The target is a bacterial protein annotated as ubiquitinyl hydrolase 1, and the chain used here may be a single domain of it. The site is a patch of helices and neighbouring loops, with hydrophobic side chains, charged residues and exposed backbone. The binder is a nanobody of 123 residues.

Target sequence: MRLWHSELIPFLPKSQLLAQWRELNSIFKKQDQHILINYIYEYPKEDLYCYTALVLEEMRNRHINIRTIDKMEHYFENVQPSSIYEPFKQHHDIQYLTICYFNLLEKYIRGQKDFTSDQFENLKHFYEEKKEQLN

Starting nanobody sequence: EVQLVESGGGVVQPGGSLRLSCAASGFKLSFYDMYWYRQAAGIERELIAAIYIGGSTYYVDSVKGRFTISRDNSENTMYLQMNSLRAEDTGLYYCARLKIIGASTDDLDNFIWGQGTLVTVSS

Backbone model:
Amino acid sequence: MRLWHSELIPFLPKSQLLAQWRELNSIFKKQDQHILINYIYEYPKEDLYCYTALVLEEMRNRHINIRTIDKMEHYFENVQPSSIYEPFKQHHDIQYLTICYFNLLEKYIRGQKDFTSDQFENLKHFYEEKKEQLN
Amino acid sequence: EVQLVESGGGVVQPGGSLRLSCAASGFKLSFYDMYWYRQAAGIERELIAAIYIGGSTYYVDSVKGRFTISRDNSENTMYLQMNSLRAEDTGLYYCARLKIIGASTDDLDNFIWGQGTLVTVSS
């Protein structure tokens, strides 16, 4: 269980995007404790709201149907963000981006079915540009 | 029960302004993509603006720069600020939400609609 770096959401293969939505709903329902995600509870709830909005926006762009958001609505019932912002900014840094990129690269190399060469090339291009900006 | 109620329509001269409101009940507006449609006499409803859960917006070319979609989460209300109104903006204005998140917006049956508010732009 992990949250992919927020900037990588548009580049996820469909299976990883759907898995991220399921993991978010598990967090909304159970407030899961896991070494890879526990940092999220040190941020305002608004950060997870903004992260969830990125996932939902990408699912909409891909025409993925969602029957209900009941767990999300309950979890955020008292949360009123004034604006959408970059979630988890300190944790989701270039080092975390690199870790997430190489995890997705490994999935691609192992022949993950729904990770096309075009999707991977888009991901690779984004990662290389992001690294160059920090040089 | 999910309901949408539009208000703020009226008669205005060309070049004038109106602000439409869409009050939502039965759901939190901030968790859904929200849409404005307009219907002129003898024409199908057309999408004119959207505000998405992530805060990004869409406008049809004929209203870009003149109309601004926004929402107030504390009032559970969406707005359409309409400036520099033209005669061709005359029509019935509807707010809408998809019945199922991610469904096609090309099928008007996929929406939950308000009753509409009439905007008339005339001298």
């Amino acid at each position: 269980m992990r949250l992919w770096h927020s900037e990588l959401i548009p580049f996820l293969p469909k299976s990883q995007l759907l898995a991220q939505w399921r993991e978010l709903n598990s967090i909304f329902k159970k407030q899961d404790q896991h070494i890879l995600i526990n940092y999220i509870y040190e941020y305002p709830k608004e950060d997870l709201y903004c992260y969830t909005a990125l996932v939902l926006e990408e699912m909409r762009n891909r025409h993925i149907n969602i029957r209900t958001i009941d767990k999300m609505e309950h979890y955020f019932e008292n949360v009123q963000p004034s604006s959408i912002y970059e979630p988890f900014k300190q944790h989701h840094d270039i080092q975390y981006l690199t870790i997430c990129y190489f995890n997705l690269l490994e999935k691609y190399i192992r022949g993950q079915k729904d990770f096309t060469s075009d999707q991977f090339e888009n991901l690779k291009h984004f990662y290389e540009e992001k690294k160059e900006q920090l040089n | 029960e999910v309901q949408l109620v539009e208000s703020g329509g009226g008669v205005v001269q060309p070049g004038g302004s109106l602000r439409l409101s869409c009050a939502a009940s039965g759901f939190k507006l901030s968790f859904y993509d929200m849409y404005w449609y307009r219907q002129a006499a003898g024409i199908e409803r057309e999408l004119i603006a959207a505000i998405y859960i992530g805060g990004s917006t869409y406008y049809v070319d004929s209203v870009k720069g003149r109309f601004t979609i926004s929402r107030d989460n504390s009032e559970n209300t969406m707005y359409l600020q309409m400036n520099s109104l033209r005669a061709e903006d005359t029509g019935l204005y509807y707010c809408a939400r998809l019945k199922i998140i991610g469904a096609s917006t090309d099928d008007l049956d996929n929406f939950i609609w308000g009753q509409g508010t009439l905007v008339t732009v005339s001298s």

All structures and binding outcomes described here are computed predictions, and none has been measured. Numbering runs sequentially along each chain and does not follow an antibody scheme.

At the start, the nanobody's CDR1 loop lies against target Tyr49 and the stretch from Ile69 to Glu77, and also reaches Arg60. CDR2 meets the target helix carrying Ala53, Leu56, Glu57 and Arg60, while CDR3 runs beside the target loop at Asn65 and Ile66. Each round modifies the current lead, the best design so far, and is judged against it.

Round 1 makes the change Phe31Trp in CDR1, and the result is expected to be a weaker binder than the starting design. Phe31 rests against target Tyr49, Ile69, Met72, Glu73 and Phe76. Tryptophan keeps most of these neighbours but loses Glu73. The larger ring adds no new partner, which suggests that it fits this largely hydrophobic pocket less well. Phe31 stays.

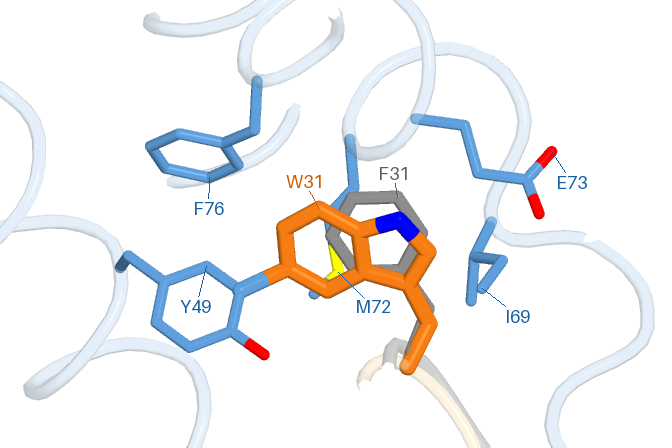
Phe31Trp, with the old side chain in gray, the new one in orange, and target Tyr49, Ile69, Met72, Glu73 and Phe76 in blue. In every panel, a dashed line is a polar contact in that particular model; the description keeps to bonds found in a majority of the models.

Round 2 tries Ser30Tyr in CDR1, which is expected to give a stronger binder. Serine contributes only a hydrogen bond from its backbone to target Tyr49. Tyrosine keeps that bond, lays its ring against target Tyr49 and Pro81, and hydrogen bonds to the backbone of target Val79. Binder Lys28 loses its hold on target Glu77, but the longer reach at position 30 appears to outweigh this. The variant becomes the current lead.

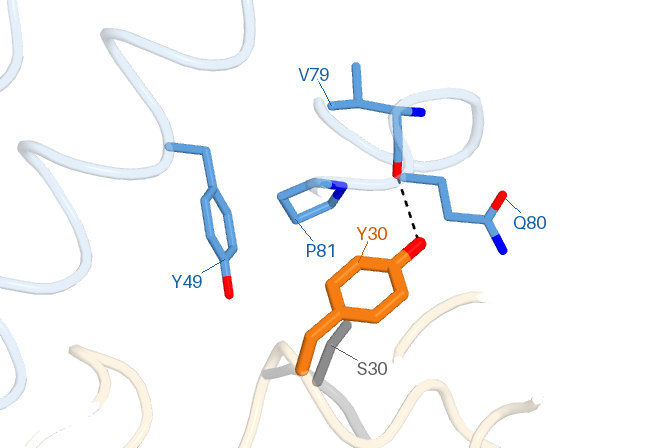
Ser30Tyr beside target Tyr49, Val79, Gln80 and Pro81.

In round 3, Gly54His in CDR2 is expected to make a weaker binder. Glycine only grazes target Ala53, Glu57 and Ile84, whereas histidine presses against Ala53, Leu54 and Ile84. The added contact does not explain the result, though the loop may need glycine's small size or backbone freedom. The change is dropped.

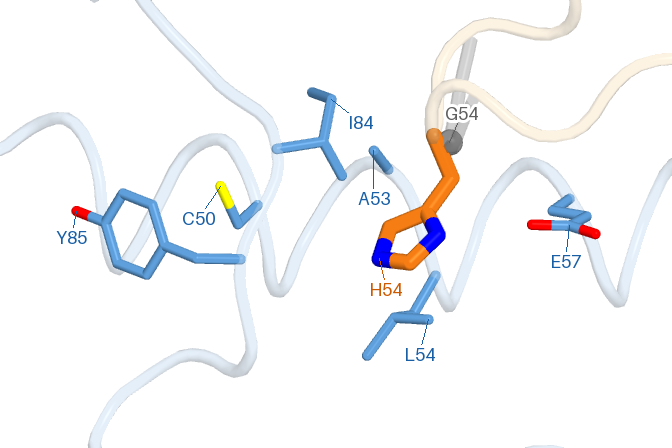
Gly54His with nearby target residues, including Ala53, Leu54, Glu57 and Ile84.

Round 4 introduces Lys28Thr in CDR1, and a much weaker binder is expected. In the current lead, Lys28 has no lasting contact with the target, and threonine just brushes target Glu73. The losses lie elsewhere: binder Tyr30 and the framework residue Asn73 give up their hydrogen bonds to the target backbone at Val79 and Pro81, respectively. Position 28 may therefore help to place its neighbours. Lys28 is kept.

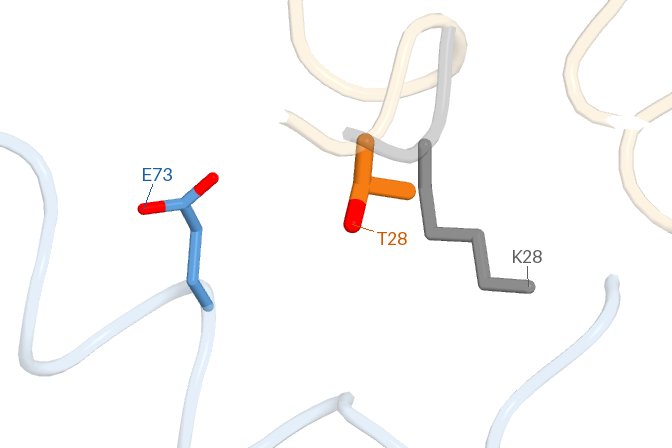
Lys28Thr near target Glu73.

Round 5 combines Asp33Thr, Tyr52Glu and Ile101Leu, one in each CDR, and the variant is expected to be a weaker binder. Asp33 forms a salt bridge with target Arg60, which threonine hardly reaches. Glu52 replaces the tyrosine's packing against Arg60 with a new salt bridge, but brings its negative charge close to target Glu57. Leu101 keeps the backbone hydrogen bond and packing with target Ile66 while losing Ile69. Charge repulsion and reduced packing are both plausible costs, and this round cannot separate them. None of the changes is carried forward.

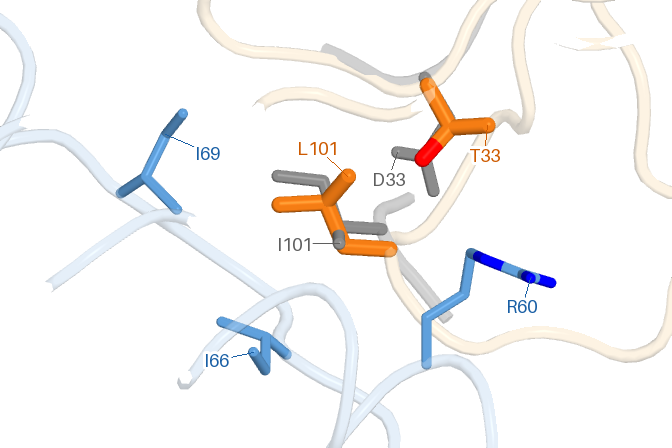
Ile101Leu and Asp33Thr with target Arg60, Ile66 and Ile69.

Round 6 joins Tyr52Ile in CDR2 with Ile101Leu and Gly102Thr in CDR3, for what is expected to be a much weaker binder. Ile52 still meets target Arg60 and adds Glu57. Where Gly102 only skims the target, threonine packs against Arg60, Ile64 and Ile66, and hydrogen bonds to Asn65 and the backbone of Ile64 and Ile66. Leu101, however, trades target Ile66 and Ile69 for Leu56 and loses its backbone pairing with Ile66. One reading is that CDR3 shifts into a poorer position despite its new contacts. The current lead stands.

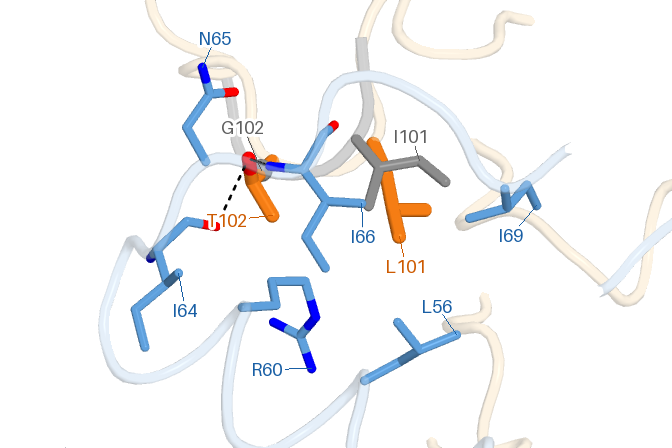
Ile101Leu and Gly102Thr among target Leu56, Arg60, Ile64, Asn65, Ile66 and Ile69.

With Phe31Leu, Tyr52Asn and Gly102Asp, the round 7 variant is expected to be a far weaker binder. It cannot be placed reliably on the target, so its contacts are unknown. The changes remove the rings that meet the target's Tyr49 and Phe76 pocket and its Arg60, and add a charge where glycine lay near target Ile64 and Asn65. Any of these could contribute, and all are discarded.

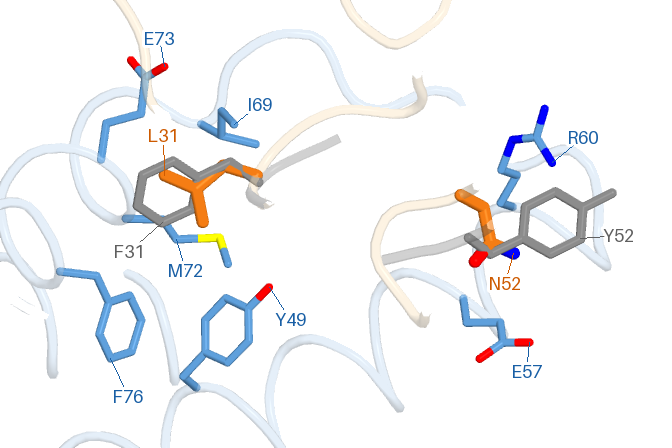
Phe31Leu and Tyr52Asn with target residues including Tyr49, Glu57, Arg60 and Phe76.

Round 8 tests Gly54Phe and Ser56Asn in CDR2 together with Gly102Ile in CDR3, and the expectation is a much weaker binder. No dependable bound arrangement emerges. In the current lead, Ser56 hydrogen bonds to target Glu57 and both glycines make only glancing contact. Trouble with a bulky residue at position 54 would agree with round 3, but no single change can be blamed. The set is dropped.

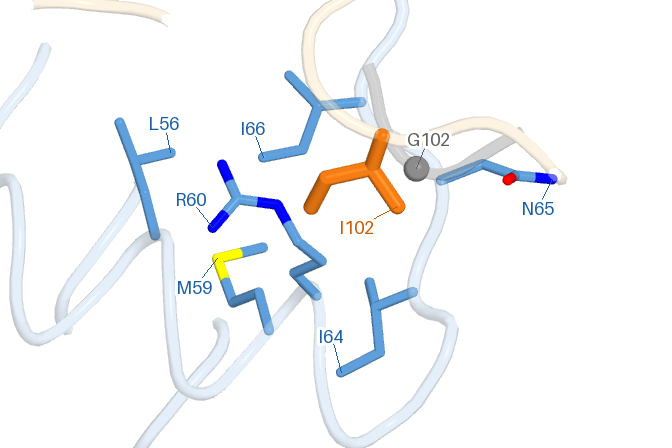
Gly102Ile with target Leu56, Met59, Arg60, Ile64, Asn65 and Ile66.

Round 9 brings Tyr30Leu, Tyr32Phe and Ile101Thr, which together are expected to yield a weaker binder. Leu30 stays on target Tyr49 but loses Pro81 and the hydrogen bond to the Val79 backbone. Phe32 still lies against target Ile69, but lacks the hydroxyl that bonded to Glu73. Thr101 retains its interactions with target Ile66 and loses Ile69. Binder Lys28 regains its bond to the target Glu77 backbone, apparently too little to compensate. The current lead is unchanged.

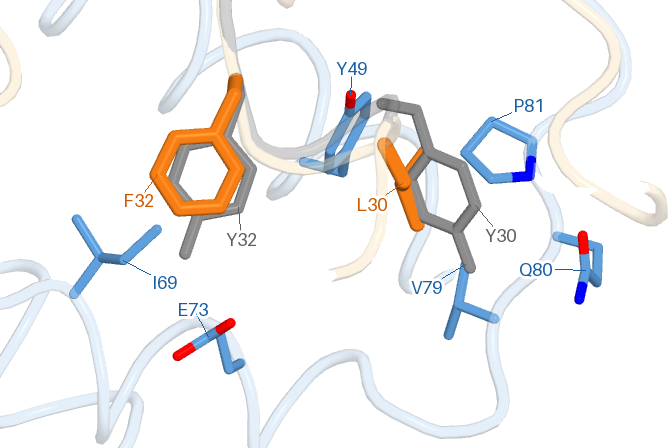
Tyr30Leu and Tyr32Phe with target Tyr49, Ile69, Glu73, Val79, Gln80 and Pro81.

Round 10 applies Phe31Leu, Gly55Ala and Gly102Asp, and this design is expected to be a much weaker binder. Its position on the target is too uncertain for contacts to be read. Before the changes, Phe31 fills its pocket, Gly55 grazes target Ile84 and Gly102 grazes target Ile64 and Asn65. Phe31Leu and Gly102Asp also appeared in round 7, which casts suspicion on that pair without isolating either. Nothing is kept.

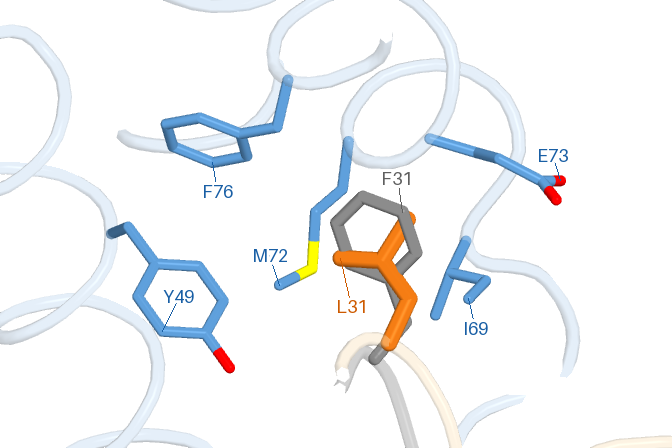
Phe31Leu with target Tyr49, Ile69, Met72, Glu73 and Phe76.

Round 11 makes the single change Ile100Glu in CDR3, and a weaker binder is expected. In the current lead, isoleucine only brushes target Ile66, and glutamate makes similarly faint contact with Asn65 and Ile66. These contacts explain little, although a charge that finds no salt bridge may be costly beside the interface. Ile100 remains.

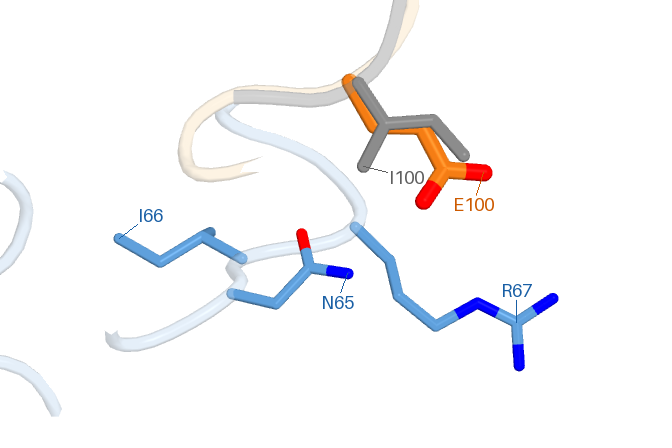
Ile100Glu near target Asn65, Ile66 and Arg67.

Round 12 combines Tyr30Arg in CDR1 with Ile101Tyr and Gly102Leu in CDR3, and the result is expected to be a much stronger binder. Arg30 keeps the backbone hydrogen bond to target Tyr49 and exchanges the tyrosine's packing on Tyr49 and Pro81 for Gln80. Its side chain bonds to the target backbone at Phe76 and Glu77 as well as Val79. Arginine plausibly suits this spot because a helix ends here, leaving carbonyl oxygens available to a positively charged donor.

In CDR3, Tyr101 keeps the isoleucine's contacts with target Ile66 and Ile69, adds Leu56 and Thr68, and extends the backbone pairing from Ile66 to include Arg67. Leu102 turns glycine's faint contact into packing against target Met59, Arg60 and Ile66, with its own backbone bond to Ile66. Binder Ile100 now rests on target Arg67, while binder Asn73 loses its bond to target Pro81. The gain probably reflects both fuller packing and better backbone bonding, but it cannot be assigned to any one change. All three enter the current lead.

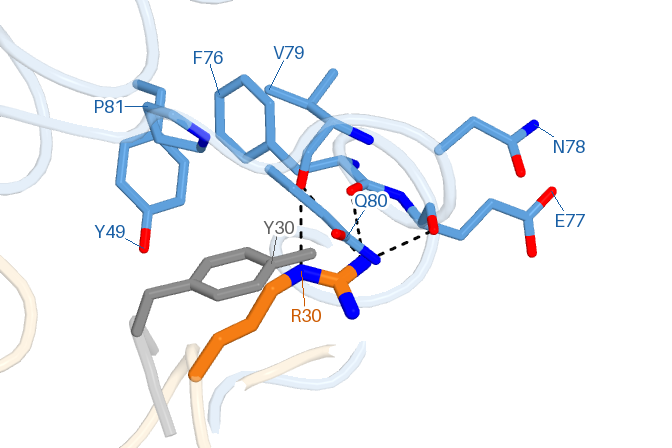
Tyr30Arg with target Tyr49 and the stretch from Phe76 to Pro81.

In round 13, Tyr32Ile in CDR1 is expected to produce a far weaker binder. Tyr32 lies against target Ile69 and Glu73 and hydrogen bonds to Glu73, while the isoleucine variant has no reliable placement. A short, branched side chain probably cannot replace the ring's reach or its hydroxyl. Because the change is made alone, it points directly to the importance of Tyr32, which is retained.

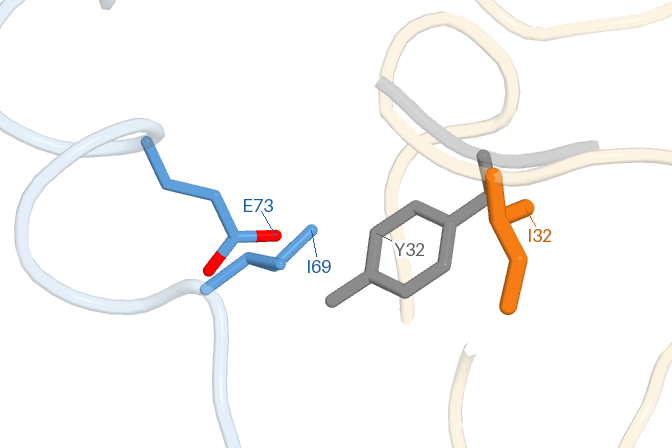
Tyr32Ile with target Ile69 and Glu73.

Round 14 tries Phe31Leu with the CDR3 changes Ala103Leu and Asp106Ser, and the variant is expected to be a weaker binder. Leu31 keeps target Tyr49 and Glu73 and picks up Ile69, but loses Phe76. Position 103 only skims target Asn65 either way, and position 106 has no stable contact before or after. Binder Leu102 gains packing against target Asn65. The lost aromatic contact with Phe76 is a likely cost, though it is not isolated here. The current lead stays.

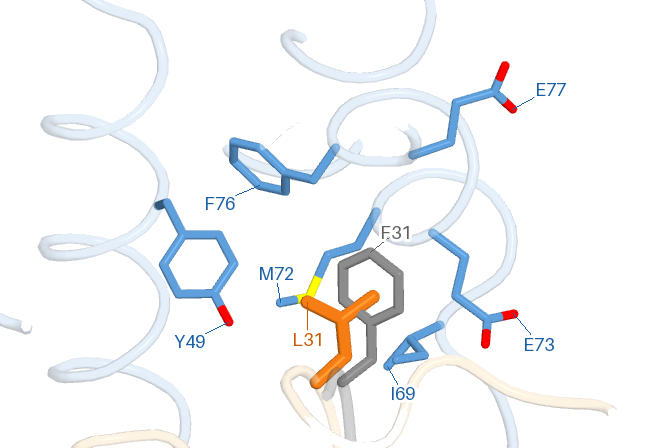
Phe31Leu among target Tyr49, Ile69, Met72, Glu73, Phe76 and Glu77.

Round 15 introduces Arg30Met, Tyr32Asn and Tyr52Phe, and a much weaker binder is expected. Met30 lies against target Tyr49, Val79 and Pro81, but cannot make arginine's side-chain hydrogen bonds. Asn32 loses the tyrosine's hold on target Ile69 and Glu73. Phe52 preserves the packing on target Arg60, and binder Ser56 gains a bond to target Glu57. Although CDR3 is unaltered, Tyr101 loses its backbone pairing and Ile100 leaves target Arg67, suggesting that the loops depend on one another for their placement. The changes are set aside.

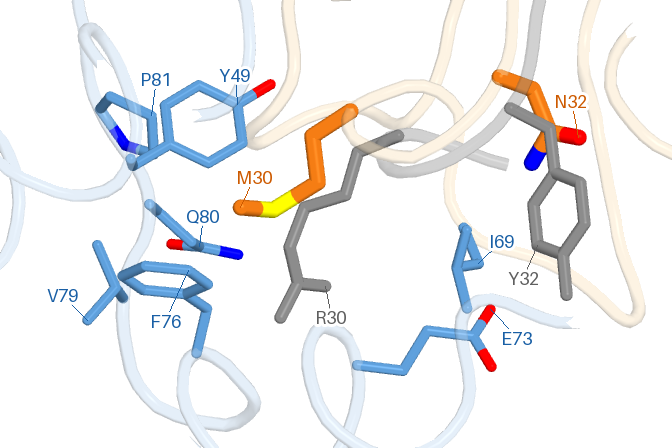
Arg30Met and Tyr32Asn with target residues including Tyr49, Ile69, Glu73, Val79 and Pro81.

Round 16 makes the changes Phe31Tyr, Gly55Phe and Tyr101Ala, and the design is expected to be a far weaker binder. No trustworthy complex is obtained, so any explanation rests on the old contacts. Alanine is too short to reproduce Tyr101's packing across target Leu56, Ile66, Thr68 and Ile69. A hydroxyl in the Phe31 pocket, or a large ring where Gly55 grazed target Ile84, could add to the cost. None is adopted.

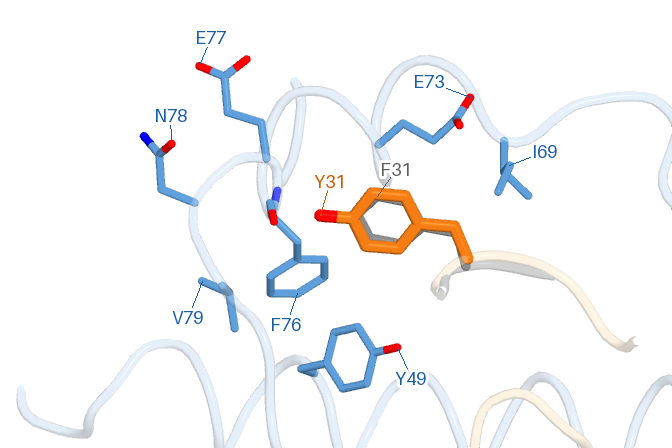
Phe31Tyr, laid onto the earlier design's pose, with target residues including Tyr49, Ile69, Glu73 and Phe76.

The best design overall comes from round 12. It differs from the start by Ser30Arg, Ile101Tyr and Gly102Leu, has a confidently predicted interface, and is expected to be a much stronger binder than the starting nanobody.

Final nanobody sequence: EVQLVESGGGVVQPGGSLRLSCAASGFKLRFYDMYWYRQAAGIERELIAAIYIGGSTYYVDSVKGRFTISRDNSENTMYLQMNSLRAEDTGLYYCARLKIYLASTDDLDNFIWGQGTLVTVSS

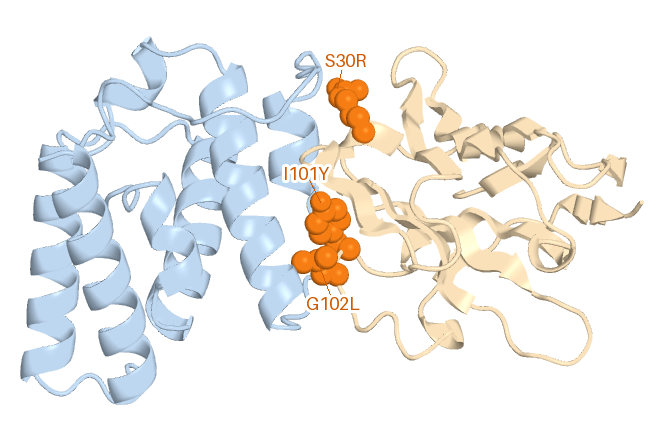
The whole final complex, with the target in pale blue, the binder in pale orange and the side chains that differ from the start as orange spheres.

Against this target, the predictions favor a binder that covers the hydrophobic surface while hydrogen bonding to the exposed backbone on either side. In CDR1, that means a long donor at position 30, with tyrosine preferred to serine and arginine present in the best combination. It also means phenylalanine at 31 against target Tyr49 and Phe76, and tyrosine at 32 for target Ile69 and Glu73. Binder Asp33 and Tyr52 meet target Arg60 with a negative charge and a ring, and binder Ile53 adds hydrophobic packing, although it is never varied. In CDR3, the favored combination has a large aromatic at 101 and leucine at 102, with the backbone paired to target Ile66 and Arg67.

The predictions disfavor tryptophan at 31, isoleucine at 32, histidine in place of Gly54, glutamate at 100 and threonine in place of Lys28, each tested alone. With less certainty, since these come in combinations, they also argue against leucine at 31, an acid at 52 beside target Glu57, small side chains at 101 and aspartate at 102. Added contact is not enough by itself, and the favored design gains it while keeping the CDR1 aromatics seated and the CDR3 backbone paired with the target.